The site considered here on Imm1, the immunity protein of a predicted polymorphic toxin system from Micromonospora pisi, poses a problem of mixed chemistry. Tryptophans and small nonpolar side chains lie among charged groups, so a binder must cover greasy surface without stripping water from charges that it leaves unpaired. The binder is a nanobody, numbered sequentially along its chain rather than by an antibody scheme. All structures and binding effects described are computed, not measured.

Target sequence: MSYVMTNPNMTDIPLADPEHGLTEFDEHIHLFMPFGGQGQSLWFSPEPGAEPELRVDIDIAADRAALNWLADDTYAVELPPGPPIRVQWATDAPVVDVPGETARVSVDTARRAVRAYLSTGGRPGGLEWVAEEPDVGLD

Starting nanobody: QVQLQESGGGLVEAGGSLRLSCLGSGLISSFEVVGWFRQAPGKEREFVASIYWDDGSTNYADSVKGRFTISRDNAKNTVYLQMSSLKPEDTAVYYCAGFSLRGLPVWGQGTQVTVSS

Predicted structure:
């Protein structure tokens, strides 16, 4: 079975190995940049049709991402909270703010975490993972 | 988990109007933003309009500004796209999609809009 990266259009991209996965990740996080766009949301799962395990919301210009381990709804922490980051879910769609309280890693750290997930199938190691404070109105 | 179902598409003459509906199988308010997208044959899917569920703020693609209006009805769990002054280039399959900070995006099955000259 191969891991799958899913984009906001619900296109599943089978990943042959971690290096292929990083190539697809790198291409997708820059997809909208030539058109004046912002970052991207991507999901990773262990096989086609499976529940996603890792969500990445990433804003290249801000050098920040939210890494969400979906099984326990925890977020990776490297950096202090900052301003919201901005992602885009379709060409020409308006950007959407992702809370700065969850966007706590750099782009480089997000990339390493994706590699770790694709290599082990587990929550990426070497990072602190915390539950976010309850979000009123998103329950 | 929440599923979206579009309705209201059809054939209409240029200059005419249609209203599309997007109904959720569960609370559509679970999405942070709901949008309409369209795809004409041989083209990529493109953004049409969006509405933030909490505050009702809206955004439109330049090609539809002044002609299309997105709105919501919380009581009916529905998002609408009112299309006016339709042009042949508006011909496409129209999709409703919900996006949130939790889980995958949800896309409806699409509804065909055909504008004849």
């Amino acid at each position: 079975m191969s891991y799958v990266m899913t984009n906001p259009n619900m296109t599943d991209i089978p990943l042959a190995d971690p290096e292929h996965g990083l190539t697809e990740f790198d291409e997708h996080i820059h997809l909208f940049m030539p058109f004046g766009g912002q970052g991207q949301s991507l999901w990773f799962s262990p096989e086609p049709g499976a529940e996603p395990e890792l969500r990445v919301d990433i804003d290249i210009a801000a050098d920040r991402a939210a890494l969400n381990w979906l099984a326990d709804d925890t977020y990776a922490v490297e950096l202090p909270p900052g301003p919201p980051i901005r992602v885009q879910w379709a060409t020409d769609a308006p950007v959407v703010d992702v809370p700065g309280e969850t966007a706590r890693v750099s782009v480089d750290t997000a990339r390493r975490a994706v590699r770790a997930y694709l290599s082990t199938g587990g929550r990426p190691g070497g990072l602190e993972w915390v539950a976010e404070e309850p979000d009123v109105g998103l329950d | 988990q929440v599923q979206l179902q579009e309705s209201g598409g059809g054939l209409v003459e240029a200059g005419g109007s249609l209203r599309l509906s997007c109904l959720g199988s569960g609370l559509i308010s679970s999405f942070e933003v709901v949008g309409w997208f369209r795809q004409a044959p041989g083209k990529e899917r493109e953004f049409v309009a969006s509405i933030y569920w909490d505050d009702g703020s809206t955004n439109y693609a330049d090609s539809v500004k002044g002609r299309f209006t997105i709105s919501r009805d919380n009581a009916k769990n529905t998002v609408y796209l009112q299309m006016s002054s339709l042009k042949p280039e508006d011909t496409a399959v129209y999709y409703c999609a919900g996006f949130s900070l939790r889980g995958l995006p949800v896309w409806g099955q699409g509804t065909q809009v055909t504008v004849s000259s």

At the start, the binder's CDR3 hydrogen-bonds to target R55 through the backbone of S100, L101 and G103. Binder L104 and P105 rest against target W43, V33 and F99 against target W89, and F47 and N59 against target P94. Each step alters the working design, the best one found up to that point.

The first step, N59Y+G103L, ranks worse and is dropped. Binder N59 in CDR2 had touched target P94, while G103 in CDR3 bonded to target R55. The variant cannot be placed reliably on the target, so its contacts are unknown, and neither larger side chain can be blamed alone.

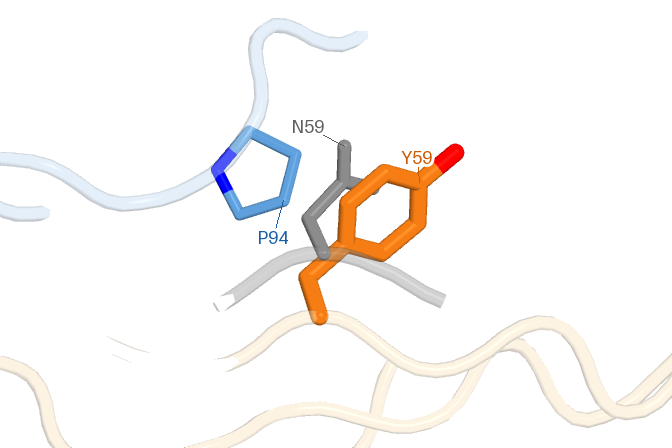
N59Y beside target P94, with the old side chain in gray, the new one in orange and the target in blue. In every panel, a dashed line is a polar contact in that particular model; the text follows the consensus of the predictions, so the two can differ.

With E32N+R102K, predicted binding is stronger, and both changes are kept. Position 32 in CDR1 has no lasting contact before or after. In CDR3, R102 only grazed target R55, whereas K102 forms salt bridges with target D73 and E132 and a hydrogen bond to Y75. Lysine seems to suit this acidic patch, although E32N may contribute.

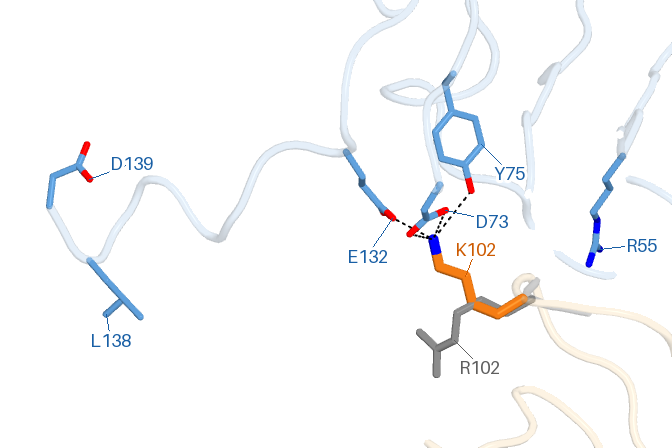
R102K with target R55, D73, Y75 and E132.

L101E+P105V ranks far worse and is discarded. Binder L101 had lain against target V98 and P99, and P105 against target P8, M10 and W43; no dependable complex remains. Placing a carboxylate by nonpolar residues could be costly, as could losing proline's restraint on CDR3.

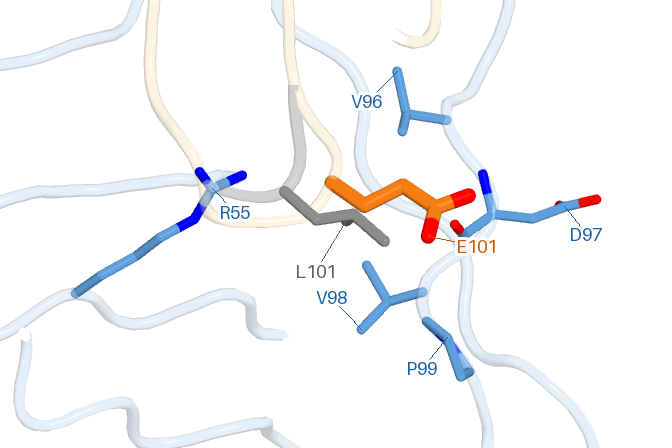
L101E, laid onto the earlier design's pose, with target R55, V98 and P99.

The predicted effect of S100T+L104R is strongly negative, leaving the working design as it is. The backbone of binder S100 had bonded to target R55, and L104 sat among target T6, M10, W43 and P52. The new arrangement is uncertain, but that largely nonpolar patch would plausibly resist arginine's charge. Threonine's share is unknown.

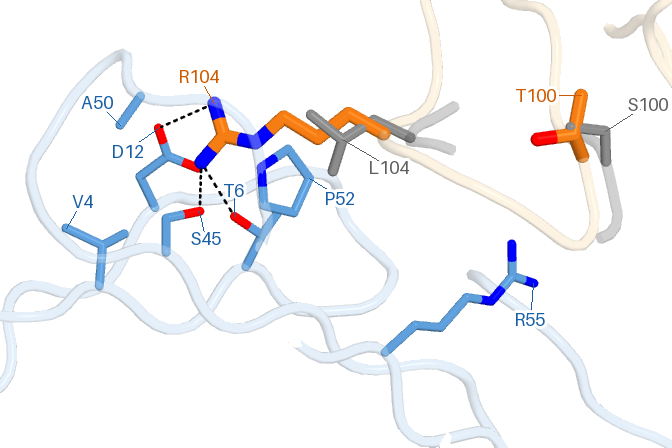
S100T+L104R with target T6, P52 and R55.

Y52I+P105W is predicted to be very harmful and is set aside. Binder Y52 in CDR2 had hydrogen-bonded to the backbone of target V95, which an isoleucine side chain cannot do. Tryptophan at 105 may also crowd target M10 and W43, though there is no trustworthy structure to confirm either idea.

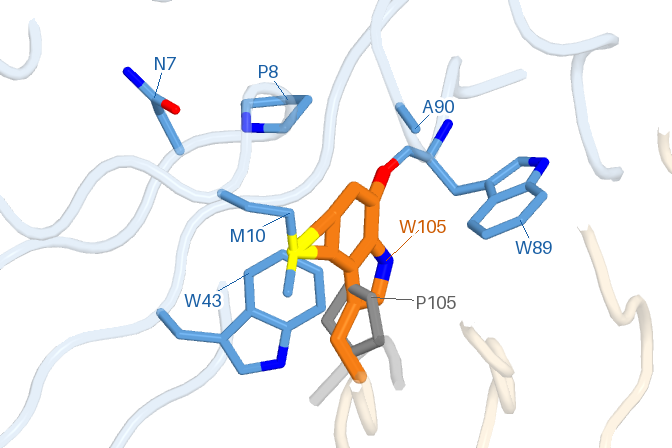
P105W with target P8, M10, W43 and W89.

N59L+F99D ranks better and becomes the working design. Binder L59 keeps the contact with target P94. In CDR3, D99 lies against target W89 as phenylalanine did, and adds a salt bridge to target R55. Elsewhere, binder V33, F37 and A97 gain contacts with target V96, A93 and W89 respectively, while S100 and L101 lose their backbone bonds to R55 and L101 eases away from target P99. The charge pair may outweigh these losses, but the two changes are not separated.

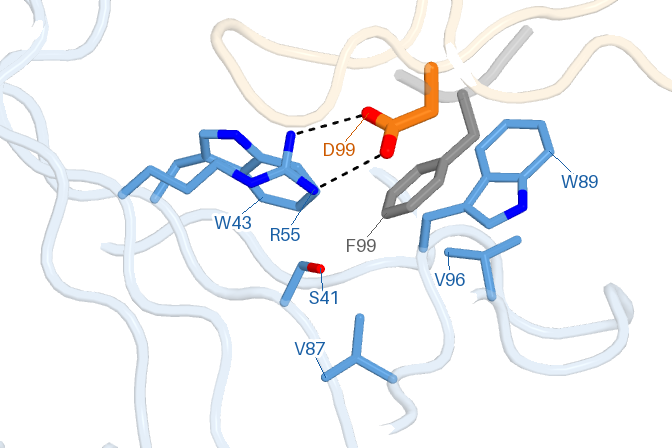
F99D with target W43, R55 and W89.

With L104I, predicted binding is weaker, so leucine stays. Isoleucine still meets target T6, M10 and W43 but no longer P52, and binder K102 loses a backbone hydrogen bond to target R55. Because these side chains are isomers, the patch appears to select for shape as well as nonpolar character.

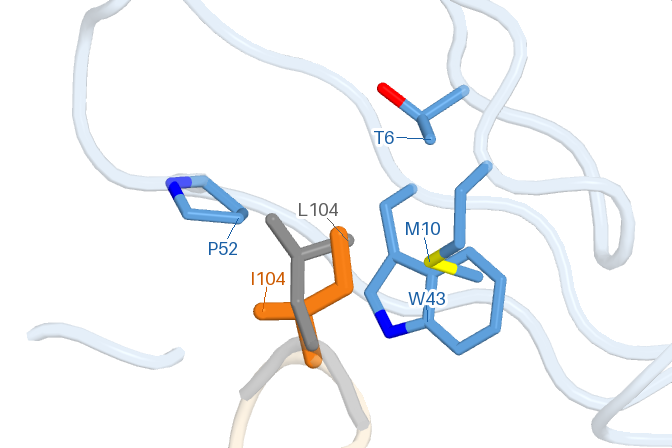
L104I with target T6, M10, W43 and P52.

For S50D+L59K, both in CDR2, the predicted effect is positive, and the pair is carried forward. S50 had no stable contact, and D50 only brushes target P94. K59 retains leucine's packing against P94 and adds a hydrogen bond to the backbone of target V95. A hydrocarbon stem with a polar tip can serve both purposes, which may explain some of the gain.

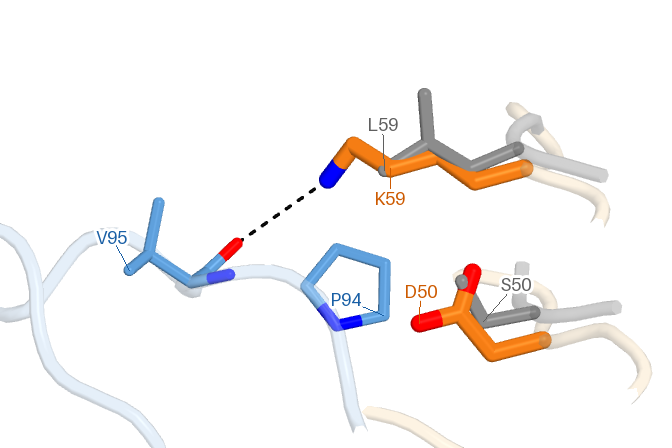
S50D+L59K with target P94 and V95.

K59R is predicted to be helpful and joins the working design. Arginine makes the same contacts with target P94 and V95, so the visible differences lie elsewhere. Framework R45 gains a salt bridge to target D92, binder F37 shifts from target A90 to D92 as F47 leaves it, and L104 loses target M10. The longer side chain may seat the nanobody a little differently.

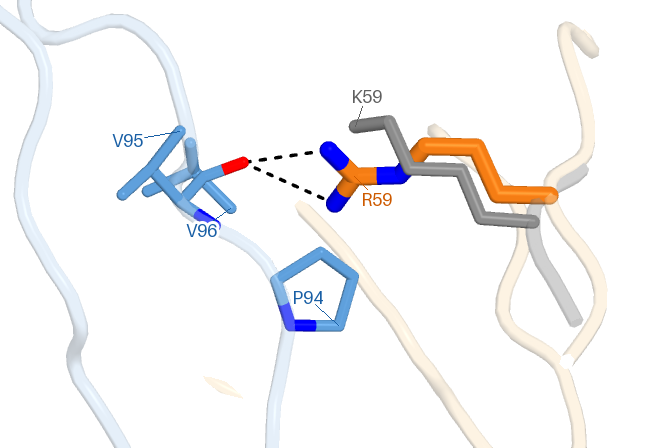
K59R with target P94, V95 and V96.

Y52R+P105F gives much weaker predicted binding and is rejected. By now binder Y52 rests on target V96, and P105 on target M10, W43 and W89. The variant has no well-defined placement. As with tryptophan, an aromatic ring may fit poorly in proline's space, but the new charge at 52 could also matter.

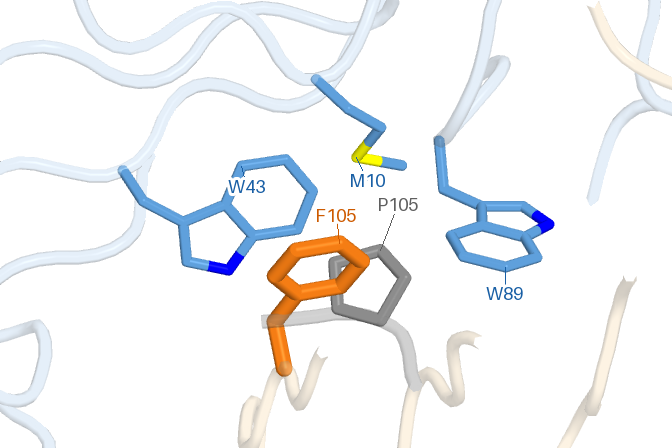
P105F with target M10, W43 and W89.

The step R59K+L104D ranks far worse and is not kept. Binder L104 had covered target T6, W43 and P52, and the complex can no longer be modelled with confidence. Lysine at 59 was compatible with a defined interface while leucine occupied 104, which points to the aspartate, probably because its charge is costly to bury here.

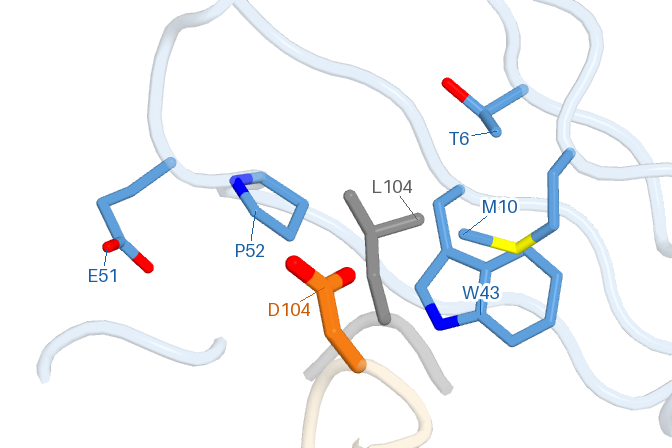
L104D with target T6, W43, E51 and P52.

K102D+P105V has a strongly negative predicted effect and is abandoned. Binder K102 had paired with target D73 and E132, which an aspartate would be expected to repel. Valine also replaces the proline lying against target W43 and W89. No reliable structure emerges, and the loss cannot be divided between the changes.

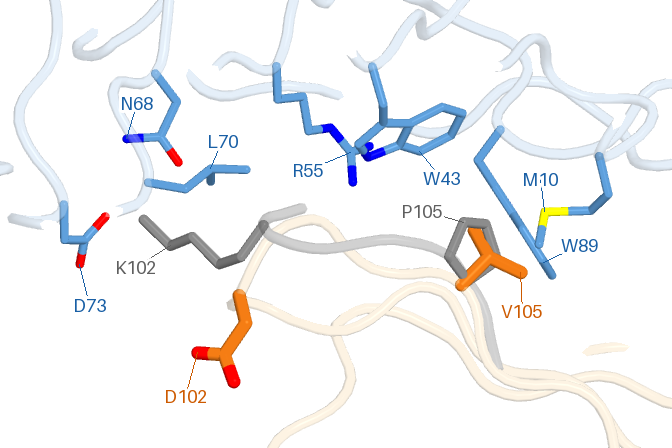
K102D+P105V, laid onto the earlier design's pose, with target W43, R55, D73 and W89.

With L101W, predicted binding is much weaker, and leucine is retained. Binder L101 only skims several target residues, including R55, Y75 and V98. Tryptophan settles against target P99, but the salt bridge from binder R45 to target D92 disappears, as does the backbone bond from K102 to target W43. The bulky ring apparently disturbs the wider interface, so light contact need not mean spare room.

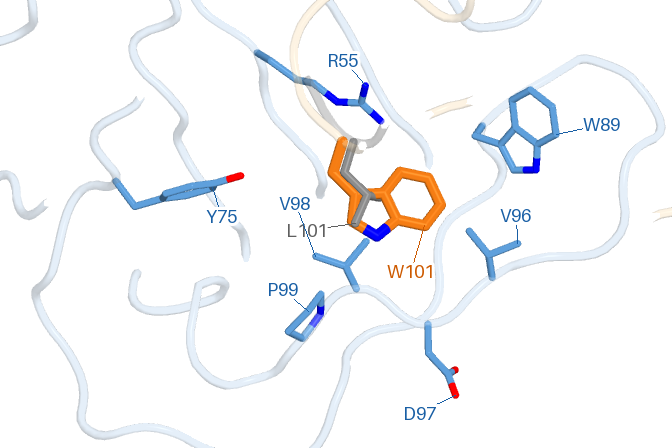
L101W with target R55, Y75, V98 and P99.

R59K+L104G is predicted to be very harmful and goes no further. Glycine leaves no side chain to cover target T6, W43 and P52, and no credible complex is obtained. Since K59 was tolerated earlier, removing the leucine seems sufficient to upset the interface, even without introducing a charge.

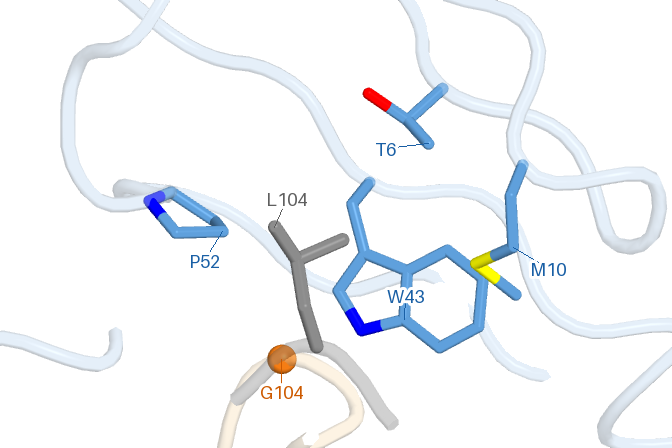
L104G with target T6, M10, W43 and P52.

D50N+G103S ranks far worse, so the working design stands. Binder N50 brushes target P94 as aspartate did, and S103 keeps glycine's backbone bonds to target W43 and R55. However, binder R59 loses its hydrogen bond to target V95. D50 might help to orient that arginine, but the contacts do not readily explain so large a drop.

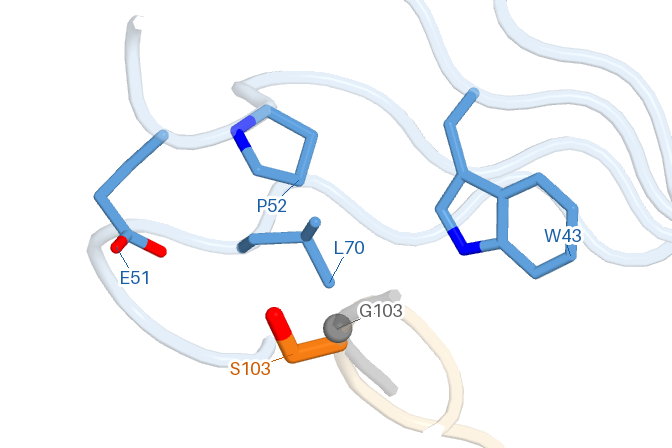
G103S with target W43, E51, P52 and L70.

For D99K, the predicted effect is strongly negative, and aspartate remains. Binder D99 had formed a salt bridge with target R55 while lying against target W89; with lysine, the nanobody's position on the target is unresolved. The reversal presumably replaces attraction to R55 with repulsion. Because this change comes alone, it supports the idea that the charge at 99 matters, though lysine's greater length could also play a part.

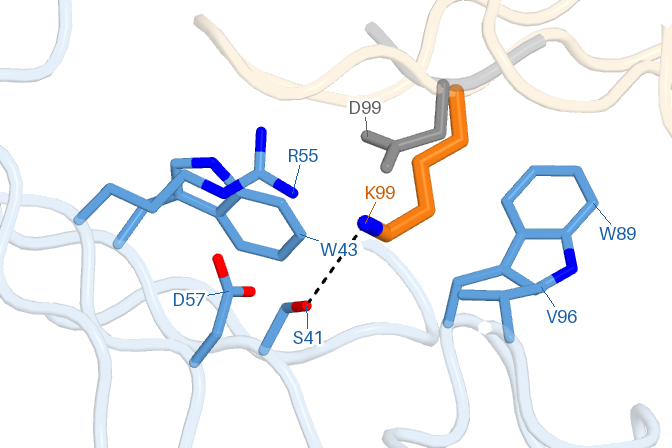
D99K with target W43, R55, D57 and W89.

N32D+K102L leads to much weaker predicted binding and is left behind. Binder position 32 loses its faint contact with target V96 and D97. L102 merely grazes target R55, L70 and D73, giving up lysine's salt bridges to target D73 and E132 along with its hydrogen bonds. Binder R45 also parts from target D92, while binder F37 and F47 regain target A90 and D92 respectively. Leucine's inability to pair with the acidic patch is the likelier cause, although N32D cannot be excluded.

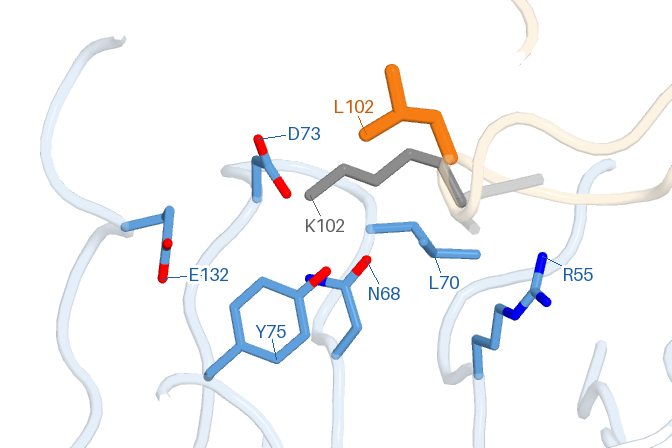
K102L with target R55, L70, D73, Y75 and E132.

Y52T+G103N is predicted to be harmless, ranking about the same, and is not adopted. Threonine gives up tyrosine's contact with target V96. N103 preserves the backbone bonds to target W43 and R55, although binder K102 loses its own. Neither tyrosine nor glycine therefore seems indispensable, unless the two changes offset each other.

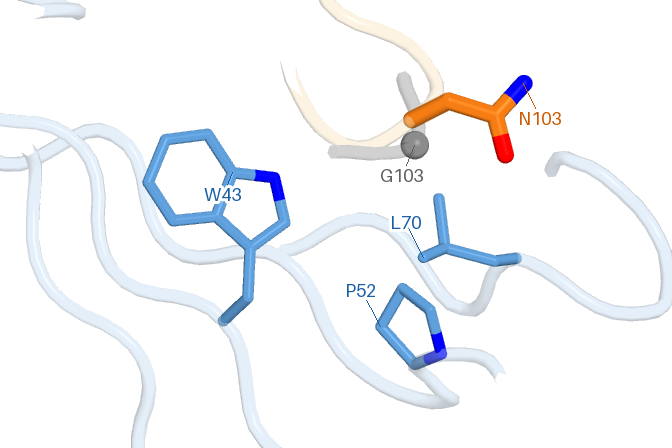
G103N with target W43, P52 and L70.

The best design overall is the one reached with K59R. It differs from the starting nanobody by E32N+S50D+N59R+F99D+R102K, ranks far better than the start, and has a confidently predicted interface.

Final nanobody: QVQLQESGGGLVEAGGSLRLSCLGSGLISSFNVVGWFRQAPGKEREFVADIYWDDGSTRYADSVKGRFTISRDNAKNTVYLQMSSLKPEDTAVYYCAGDSLKGLPVWGQGTQVTVSS

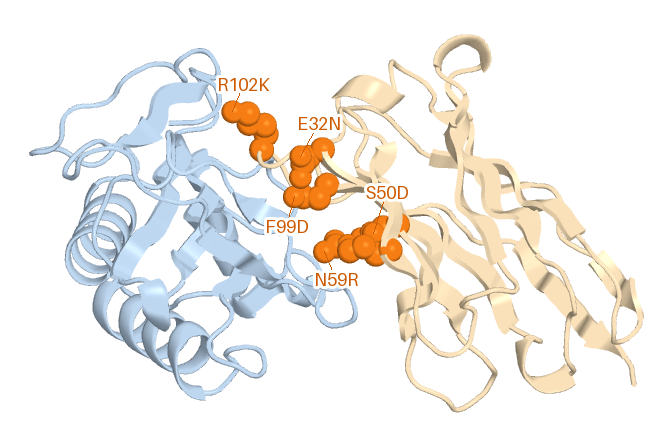
The whole final complex, with the target in pale blue, the binder in pale orange and the side chains that differ from the start as orange spheres.

The predictions favor a binder whose CDR3 pairs with the target's charges while covering its tryptophans. That means aspartate at binder position 99 facing target R55, lysine at 102 reaching target D73, Y75 and E132, and leucine at 104 fitted against target T6, W43 and P52. Binder P105 lies against target W43 and W89, and every variant replacing it ranks far worse, though always alongside another change. In CDR2, the favored residue at 59 is arginine, which packs against target P94 and bonds to the backbone of V95, perhaps helped by binder D50. Framework F37, R45 and F47 complete the interface along target W89 to P94. Binder positions 52 and 103 appear to allow some variation, but only one tested pairing holds its rank. The predictions argue against reversing the charge at 99, removing or reversing it at 102, putting a bulky aromatic ring at 101 or 105, and replacing L104 with a charged residue, glycine or even isoleucine.